# Side-chain changes in a minibinder against a Pirellulaceae cytidine deaminase

The surface covered by this 63-residue minibinder, on a cytidine deaminase from Pirellulaceae, took in the target's N-terminal strand, neighbouring strands and several flanking loops. All structures and outcomes here were computed, and none was measured in an experiment.

Target sequence: MHSSITDKGLSQLFQAATDLVARRLPTGEAVAAAILTQSHQIYTGIWIDAALDAAALCAETGPICEAHRTNEVVLASVCVMRESTNGDIQVVPACGICQERLSYWGMDLVVGIPGTKIDGVCDFLPLSALRPHYWRDVLPKKLQ

Starting binder: RPDRPPRLRPIEPSAEIIARDADGNYATALLYRDIDTGEDWVITRRFDADDQIDEITVEPIPQ

This is the structural model for those sequences.
């Protein structure tokens, strides 16, 4: 009747991102992300670089758009990188642009950061812990 | 047609926060409405003292 997501589900999410790196980006620098929805769907994406940094797309961009297109609520997001061929996978916290986009589903949405709880390499914290001081928080409630 | 996941729209602009207990654990709840049926749902997140997520639940609110 209802669903529950715990460390096991978050491990599956993290592994989806790392598996995508291995399949799609076997050499060089690699950045991938995965997003988990309320229906337990996992959407993945790869970073799209650009000559102008403002035109680059975070690895989260594709999965964000896909979750929204399917009218699903995003519950969790994780981004991983590898700096070079044969390098270790590192968890990368969502950048400010992706934090803004993910906040569409609320500040209690959880995002991956470096840590140890999930597979020894990742923790999941709410967006509010990553961005405790947000510029809109000082506006009157009706303007937020 | 097979059952589909509910299509949920938030009812409130922000989650309701349940204050930290003696061990520092807390929870948030955000209310949604299924846009197809009009039934209400809650997404609850339970966090420990270090803000780490312990559990996320998605469940309908009884009538």

Each trial changed the best design so far, called the parent, and was compared with it. Changes always refer to binder residues.

## Trial 1: Arg45His

Arg45, in the binder's fourth strand, lay against the target's Asp108, forming a salt bridge with it and a hydrogen bond to its backbone. The Arg45His variant's predicted binding underperformed the parent's, and it was set aside. Histidine kept the contact and the hydrogen bond but not the salt bridge. It probably gave up the charge pairing without adding anything in return.

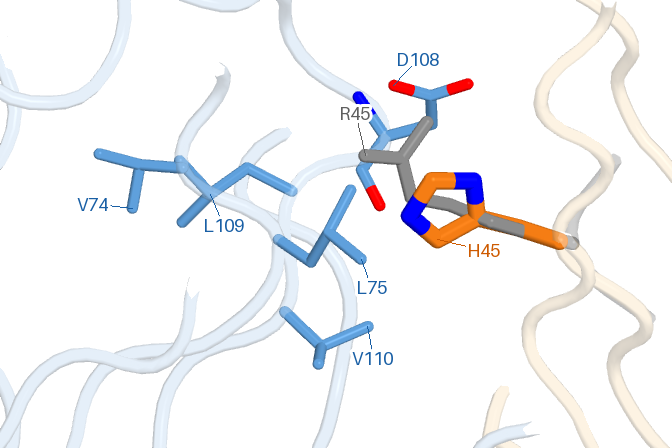
Arg45His near the target's Leu75, Asp108 and Val110, with the old side chain gray, the new one orange and target residues blue. Dashes in these pictures mark polar contacts in a single prediction; the text counts only contacts that most of the models share.

## Trial 2: Gln52Arg

Gln52, in a binder loop, hydrogen-bonded to the target's Asp123 and rested against it and Leu125. After Gln52Arg, the binder was predicted to bind tighter, and this variant became the parent. Arginine lay against the target's Lys117 and Asp123. A positive charge near the aspartate may have helped, although this model showed no salt bridge.

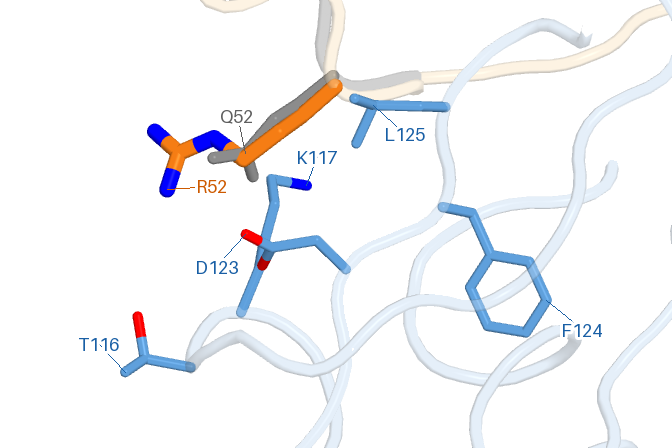
Gln52Arg with the target's Lys117, Asp123 and Leu125.

## Trial 3: Arg45Met

Methionine replaced the arginine paired with the target's Asp108. With Arg45Met included, the binder was expected to fall far short of the parent, which was kept. The variant could not be placed reliably on the target. Methionine has neither a charge nor a side-chain hydrogen-bond donor, which may explain why it fared worse than histidine.

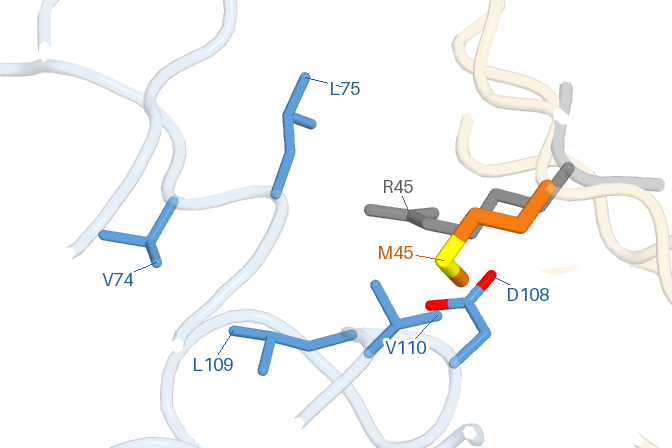
Arg45Met overlaid on the parent's pose, near the target's Leu75 and Asp108.

## Trial 4: Ile53Met

The binder's loop residue Ile53 sat against the target's Val110 and Phe124, with backbone hydrogen bonds to Phe124 and Lys117. In the model, the Ile53Met variant engaged the target less strongly than the parent did, so isoleucine stayed. Methionine also reached the target's Leu10, but the bond to Lys117 disappeared. The branched, less flexible isoleucine may have held the loop better.

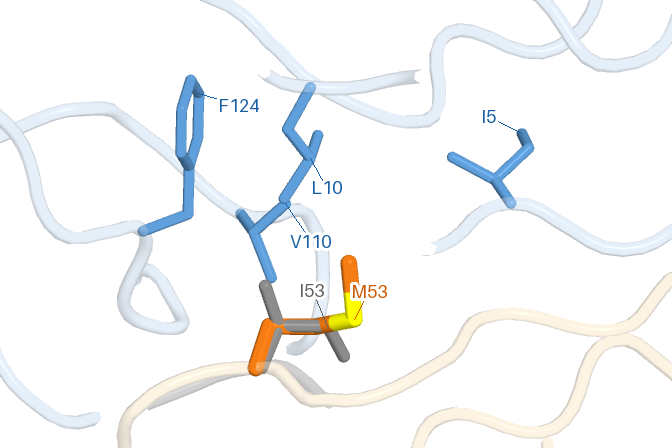
Ile53Met among the target's Leu10, Val110 and Phe124.

## Trial 5: Asp54Tyr/Ile56Met

In the binder's fifth strand, Asp54 formed a salt bridge with the target's Lys117, while Ile56 paired backbones with the target's Ile5 and touched Leu75. The Asp54Tyr/Ile56Met variant's computed binding fell far below the parent's, and it was dropped. Tyr54 found no stable partner. Met56 kept its contacts and added one with the side chain of the target's Ile5, while binder Glu55 lost its hold on the target's Ser4 and Thr6. The lost charge pair, a disturbed strand or both could have been responsible.

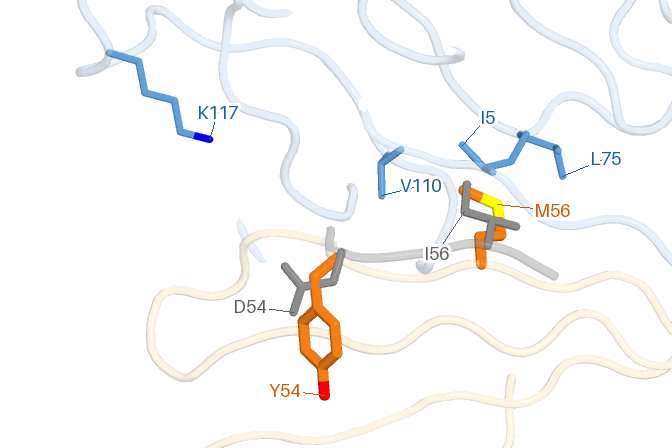
Asp54Tyr/Ile56Met with the target's Ile5, Leu75 and Lys117.

## Trial 6: Arg52His/Glu55Ala

Binder Arg52 touched the target's Lys117 and Asp123, and Glu55 hydrogen-bonded to the target's Ser4 and touched Thr6. After Arg52His/Glu55Ala, the binder was predicted to bind much more loosely, and the parent stood. His52 made the same contacts as the original glutamine, while Ala55 only grazed the target's Ile5. Removing a positive charge and shortening a strand residue may both have cost something.

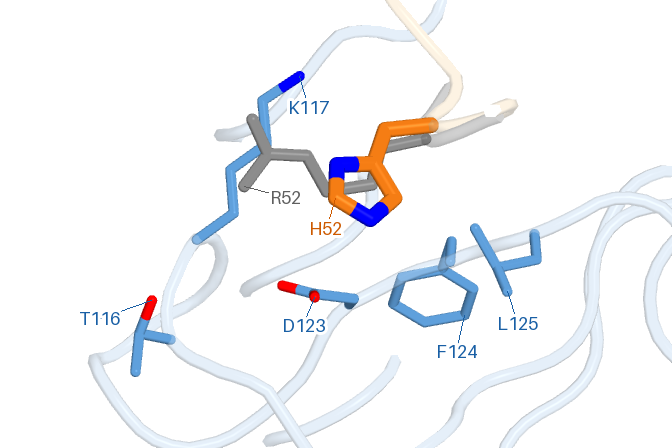
The Arg52His change beside the target's Lys117, Asp123 and Leu125.

## Trial 7: Arg45Pro

Proline took the place of the fourth-strand arginine that bonded to the target's Asp108. With Arg45Pro included, the binder was expected to trail the parent by a wide margin, and the change was discarded. No dependable binding arrangement emerged. Proline cannot donate a hydrogen bond and fits poorly within strands, so it may have disturbed both the contact and the fold.

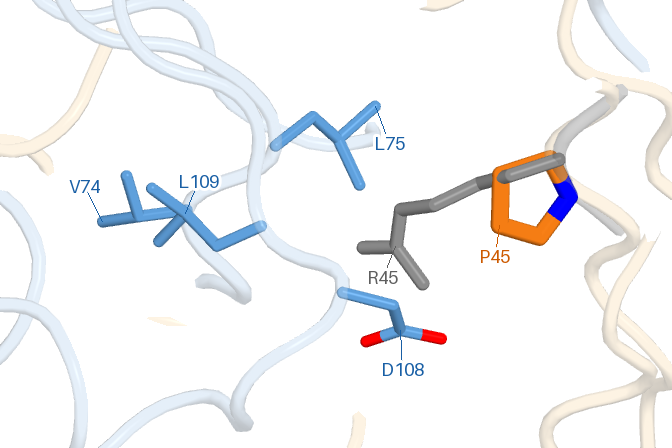
Arg45Pro overlaid on the parent's pose, near the target's Leu75 and Asp108.

## Trial 8: Arg7Thr/Ile56Glu

Arg7, in the binder's N-terminal loop, touched the target's Asn71, and Ile56 lay against the target's Leu75 while pairing with Ile5. The Arg7Thr/Ile56Glu variant was modelled to engage the target far less strongly than the parent, which remained. Its position on the target was uncertain. A carboxylate among hydrophobic residues was a plausible cause, though the effect of Arg7Thr could not be separated.

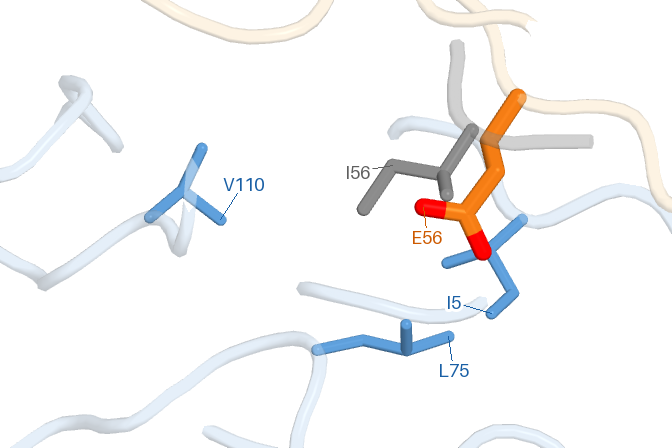
The Ile56Glu change overlaid on the parent's pose, by the target's Ile5, Leu75 and Val110.

## Trial 9: Arg1Lys/Pro6Ser/Tyr32Leu

In the binder's N-terminal loop, Arg1 brushed the target's Met1 and Pro6 made a backbone hydrogen bond to the target's Gln38. Tyr32, in its third strand, rested on the target's Val73. The variant's predicted binding was weaker than the parent's, and it was not kept. Lys1 had no lasting contact, and Ser6 and Leu32 only skimmed the old partners. Binder Pro5 also left the target's Ser39. A looser loop and a smaller side chain at position 32 may have shared the cost.

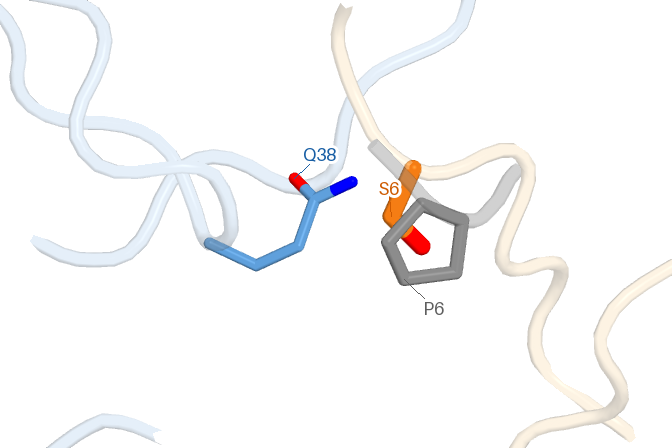
The Pro6Ser change next to the target's Gln38.

## Trial 10: Asp50Glu/Ile56Val

The binder's loop residue Asp50 lightly touched the target's Leu125, and Ile56 met the target's Ile5 and Leu75. After Asp50Glu/Ile56Val, predicted binding was much looser, so the parent was retained. Glu50 remained marginal, and Val56 still met both partners, but binder Glu55 lost the target's Ser4 and Thr6. The smaller valine may have seated the strand differently, although the contacts did not readily explain so large a drop.

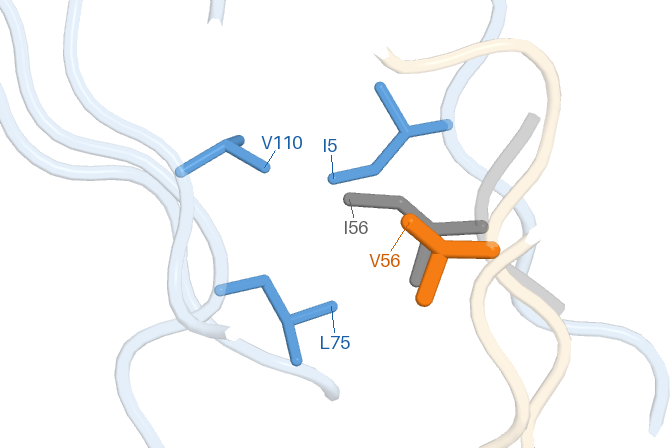
The Ile56Val change with the target's Ile5, Leu75 and Val110.

## Trial 11: Pro60Lys

Pro60, at the end of the binder's fifth strand, lay against the target's Met1 and His2. With Pro60Lys included, the binder was expected to track the parent closely, and the change was not adopted. Lys60 paired backbones with the target's Met1, and binder Glu59 gained a hydrogen bond to the target's His2. These bonds apparently offset the lost proline contacts.

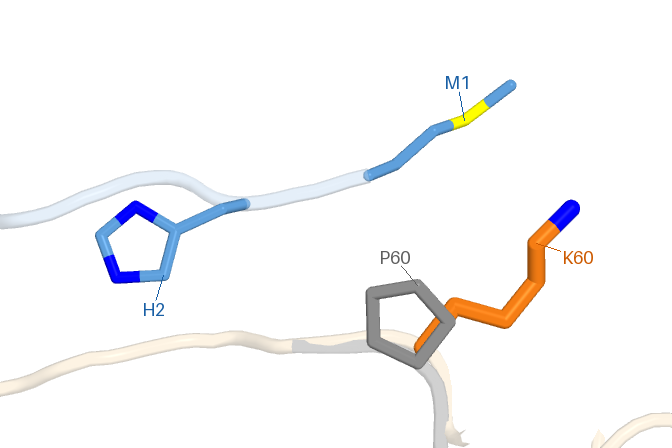
Pro60Lys beside the target's Met1 and His2.

## Trial 12: Ile56Leu

This change moved the side-chain branch of the residue that paired with the target's Ile5 and touched Leu75. The Ile56Leu variant was predicted to engage the target far less strongly than the parent, so Ile56 stayed. No trustworthy complex was obtained. Since leucine and isoleucine are equal in size and similarly hydrophobic, the site probably depended on isoleucine's shape and its preference for strands.

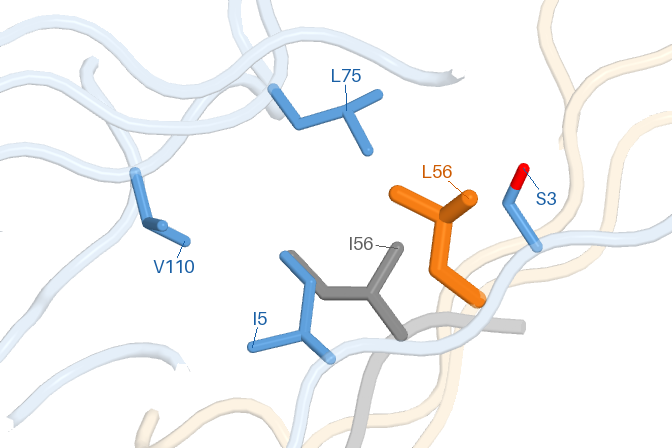
Ile56Leu overlaid on the parent's pose, near the target's Ile5, Leu75 and Val110.

## Trial 13: Thr28Leu/Tyr32Met

In the binder's third strand, Thr28 touched and hydrogen-bonded to the target's Asp108, and Tyr32 covered the target's Val73. The Thr28Leu/Tyr32Met variant's computed binding lagged far behind the parent's, and it was abandoned. The model could not settle on a placement. Leucine lacks the hydroxyl that suited the aspartate, but losing the aromatic ring at position 32 may also have mattered.

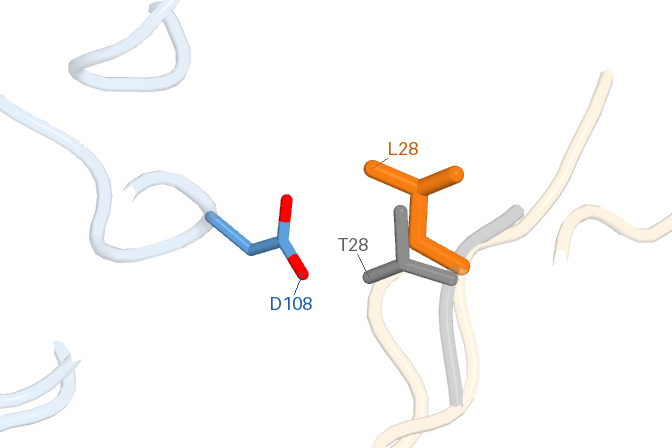
The Thr28Leu change overlaid on the parent's pose, beside the target's Asp108.

## Trial 14: Trp41Leu/Glu55Ala/Val58Leu

Trp41, in the binder's fourth strand, touched the target's Met1. In the fifth, Glu55 met the target's Ser4 and Thr6, while Val58 paired backbones with the target's Ser3 and touched Gln38. After these changes, the binder was predicted to bind more loosely, and the parent was kept. Leu41 touched the target's Gln38 instead, Leu58 added the target's Leu75, and Ala55 made only faint contact. Binder Pro5 and Pro6 lost the target's Ser39 and Gln38, so the losses seemingly outweighed the gains.

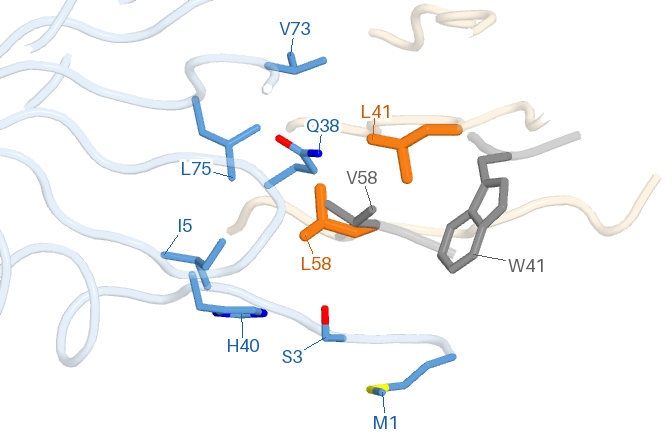
The Trp41Leu and Val58Leu changes with the target's Met1, Ser3, Gln38 and Leu75.

## Trial 15: Pro5Ser/Val58Ile

Pro5, in the binder's N-terminal loop, touched the target's Ser39, and Val58 met the target's Ser3 and Gln38. With Pro5Ser/Val58Ile included, the binder was expected to outbind the parent, and both changes were carried forward. Ser5 kept its contact. Ile58 kept the backbone pairing and traded the target's Gln38 for Leu75, while binder Ile53 and Glu55 lost hydrogen bonds to the target's Lys117 and Ser4, respectively. A larger, strand-favoring side chain against Leu75 may have helped, but neither change was tested alone.

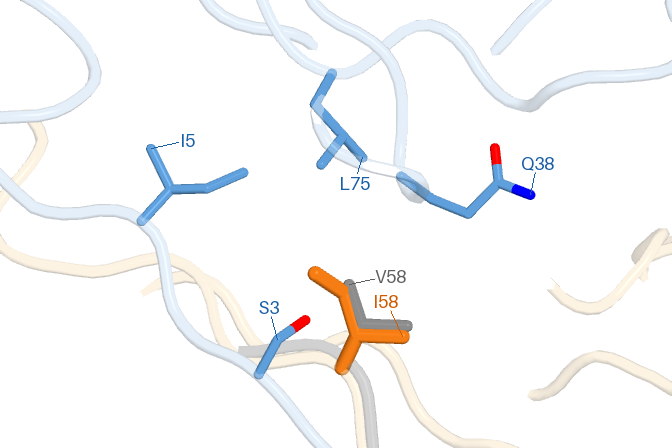
The Val58Ile change with the target's Ser3, Gln38 and Leu75.

## Trial 16: Leu30Arg/Arg45Tyr/Glu55Ile

Leu30, in the binder's third strand, had no regular target partner. Arg45 bonded to the target's Asp108, and Glu55 rested on the target's Ser4. The variant was modelled to engage the target more strongly than the parent did, and it became the new parent.

Tyr45 gave up the salt bridge but hydrogen-bonded to the backbone of the target's Leu75 and lay across Leu75, Asp108, Leu109 and Val110. Ile55 touched the target's Ser4 and Thr6, and Arg30 grazed the target's Trp105 and Gly106. Binder Arg52 gained a salt bridge with the target's Asp123, while binder Asp54 lost its own with Lys117. Tyrosine's broad ring and hydroxyl plausibly suited this partly hydrophobic patch, though the gain belonged to the changes together.

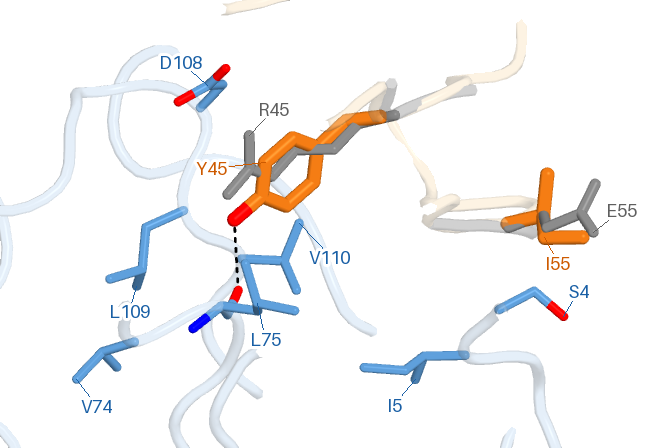
The Arg45Tyr and Glu55Ile changes with the target's Ser4, Leu75, Asp108 and Val110.

## Trial 17: Tyr45Arg/Arg52Trp

Binder Tyr45 spanned the target's Leu75 and Asp108 through Val110, while Arg52 formed a salt bridge with the target's Asp123 and touched Leu125. The Tyr45Arg/Arg52Trp variant's predicted binding fell far below the parent's, and it was rejected. Its docking was unresolved. Arg45 had been tolerated in earlier designs, which cast suspicion on the bulky, uncharged tryptophan, but the loss of tyrosine may have contributed.

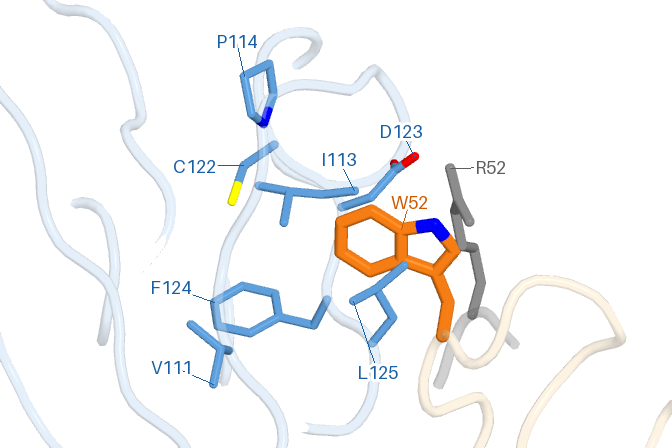
The Arg52Trp change overlaid on the parent's pose, near the target's Asp123, Phe124 and Leu125.

## The final design

The best design came from trial 16 and carried Pro5Ser/Leu30Arg/Arg45Tyr/Gln52Arg/Glu55Ile/Val58Ile. Its predicted binding was far better than the starting binder's, and its interface was modelled with confidence.

Final binder: RPDRSPRLRPIEPSAEIIARDADGNYATARLYRDIDTGEDWVITYRFDADDRIDIITIEPIPQ

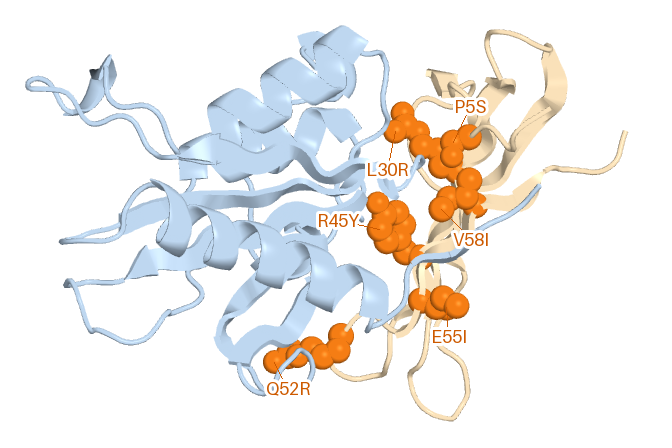
The final complex, with the target pale blue, the binder pale orange and side chains that differ from the start as orange spheres.

## What this target wants from a binder

The predictions favored a binder strand paired with the target's Ser3 and Ile5, with branched hydrophobic side chains facing Leu75. Isoleucine at binder position 56 looked especially important: every variant replacing it fared far worse, including leucine alone. Isoleucine also beat methionine at position 53, against the target's Val110 and Phe124, and appeared at 55 and 58 in favored combinations.

At binder position 45, the predictions favored a large side chain able to donate a hydrogen bond, either arginine to the target's Asp108 or, in the best design, tyrosine to the backbone of Leu75. They also favored arginine at 52, near the target's Asp123. Binder Thr28 by the target's Asp108 and Tyr32 on Val73 seemed worth keeping, although they were only changed in combinations. Position 60 accepted proline or lysine.

The models argued against histidine and especially methionine or proline at binder position 45. On less direct evidence, they also disfavored histidine or tryptophan at 52, alanine at 55 and a negative charge at 56.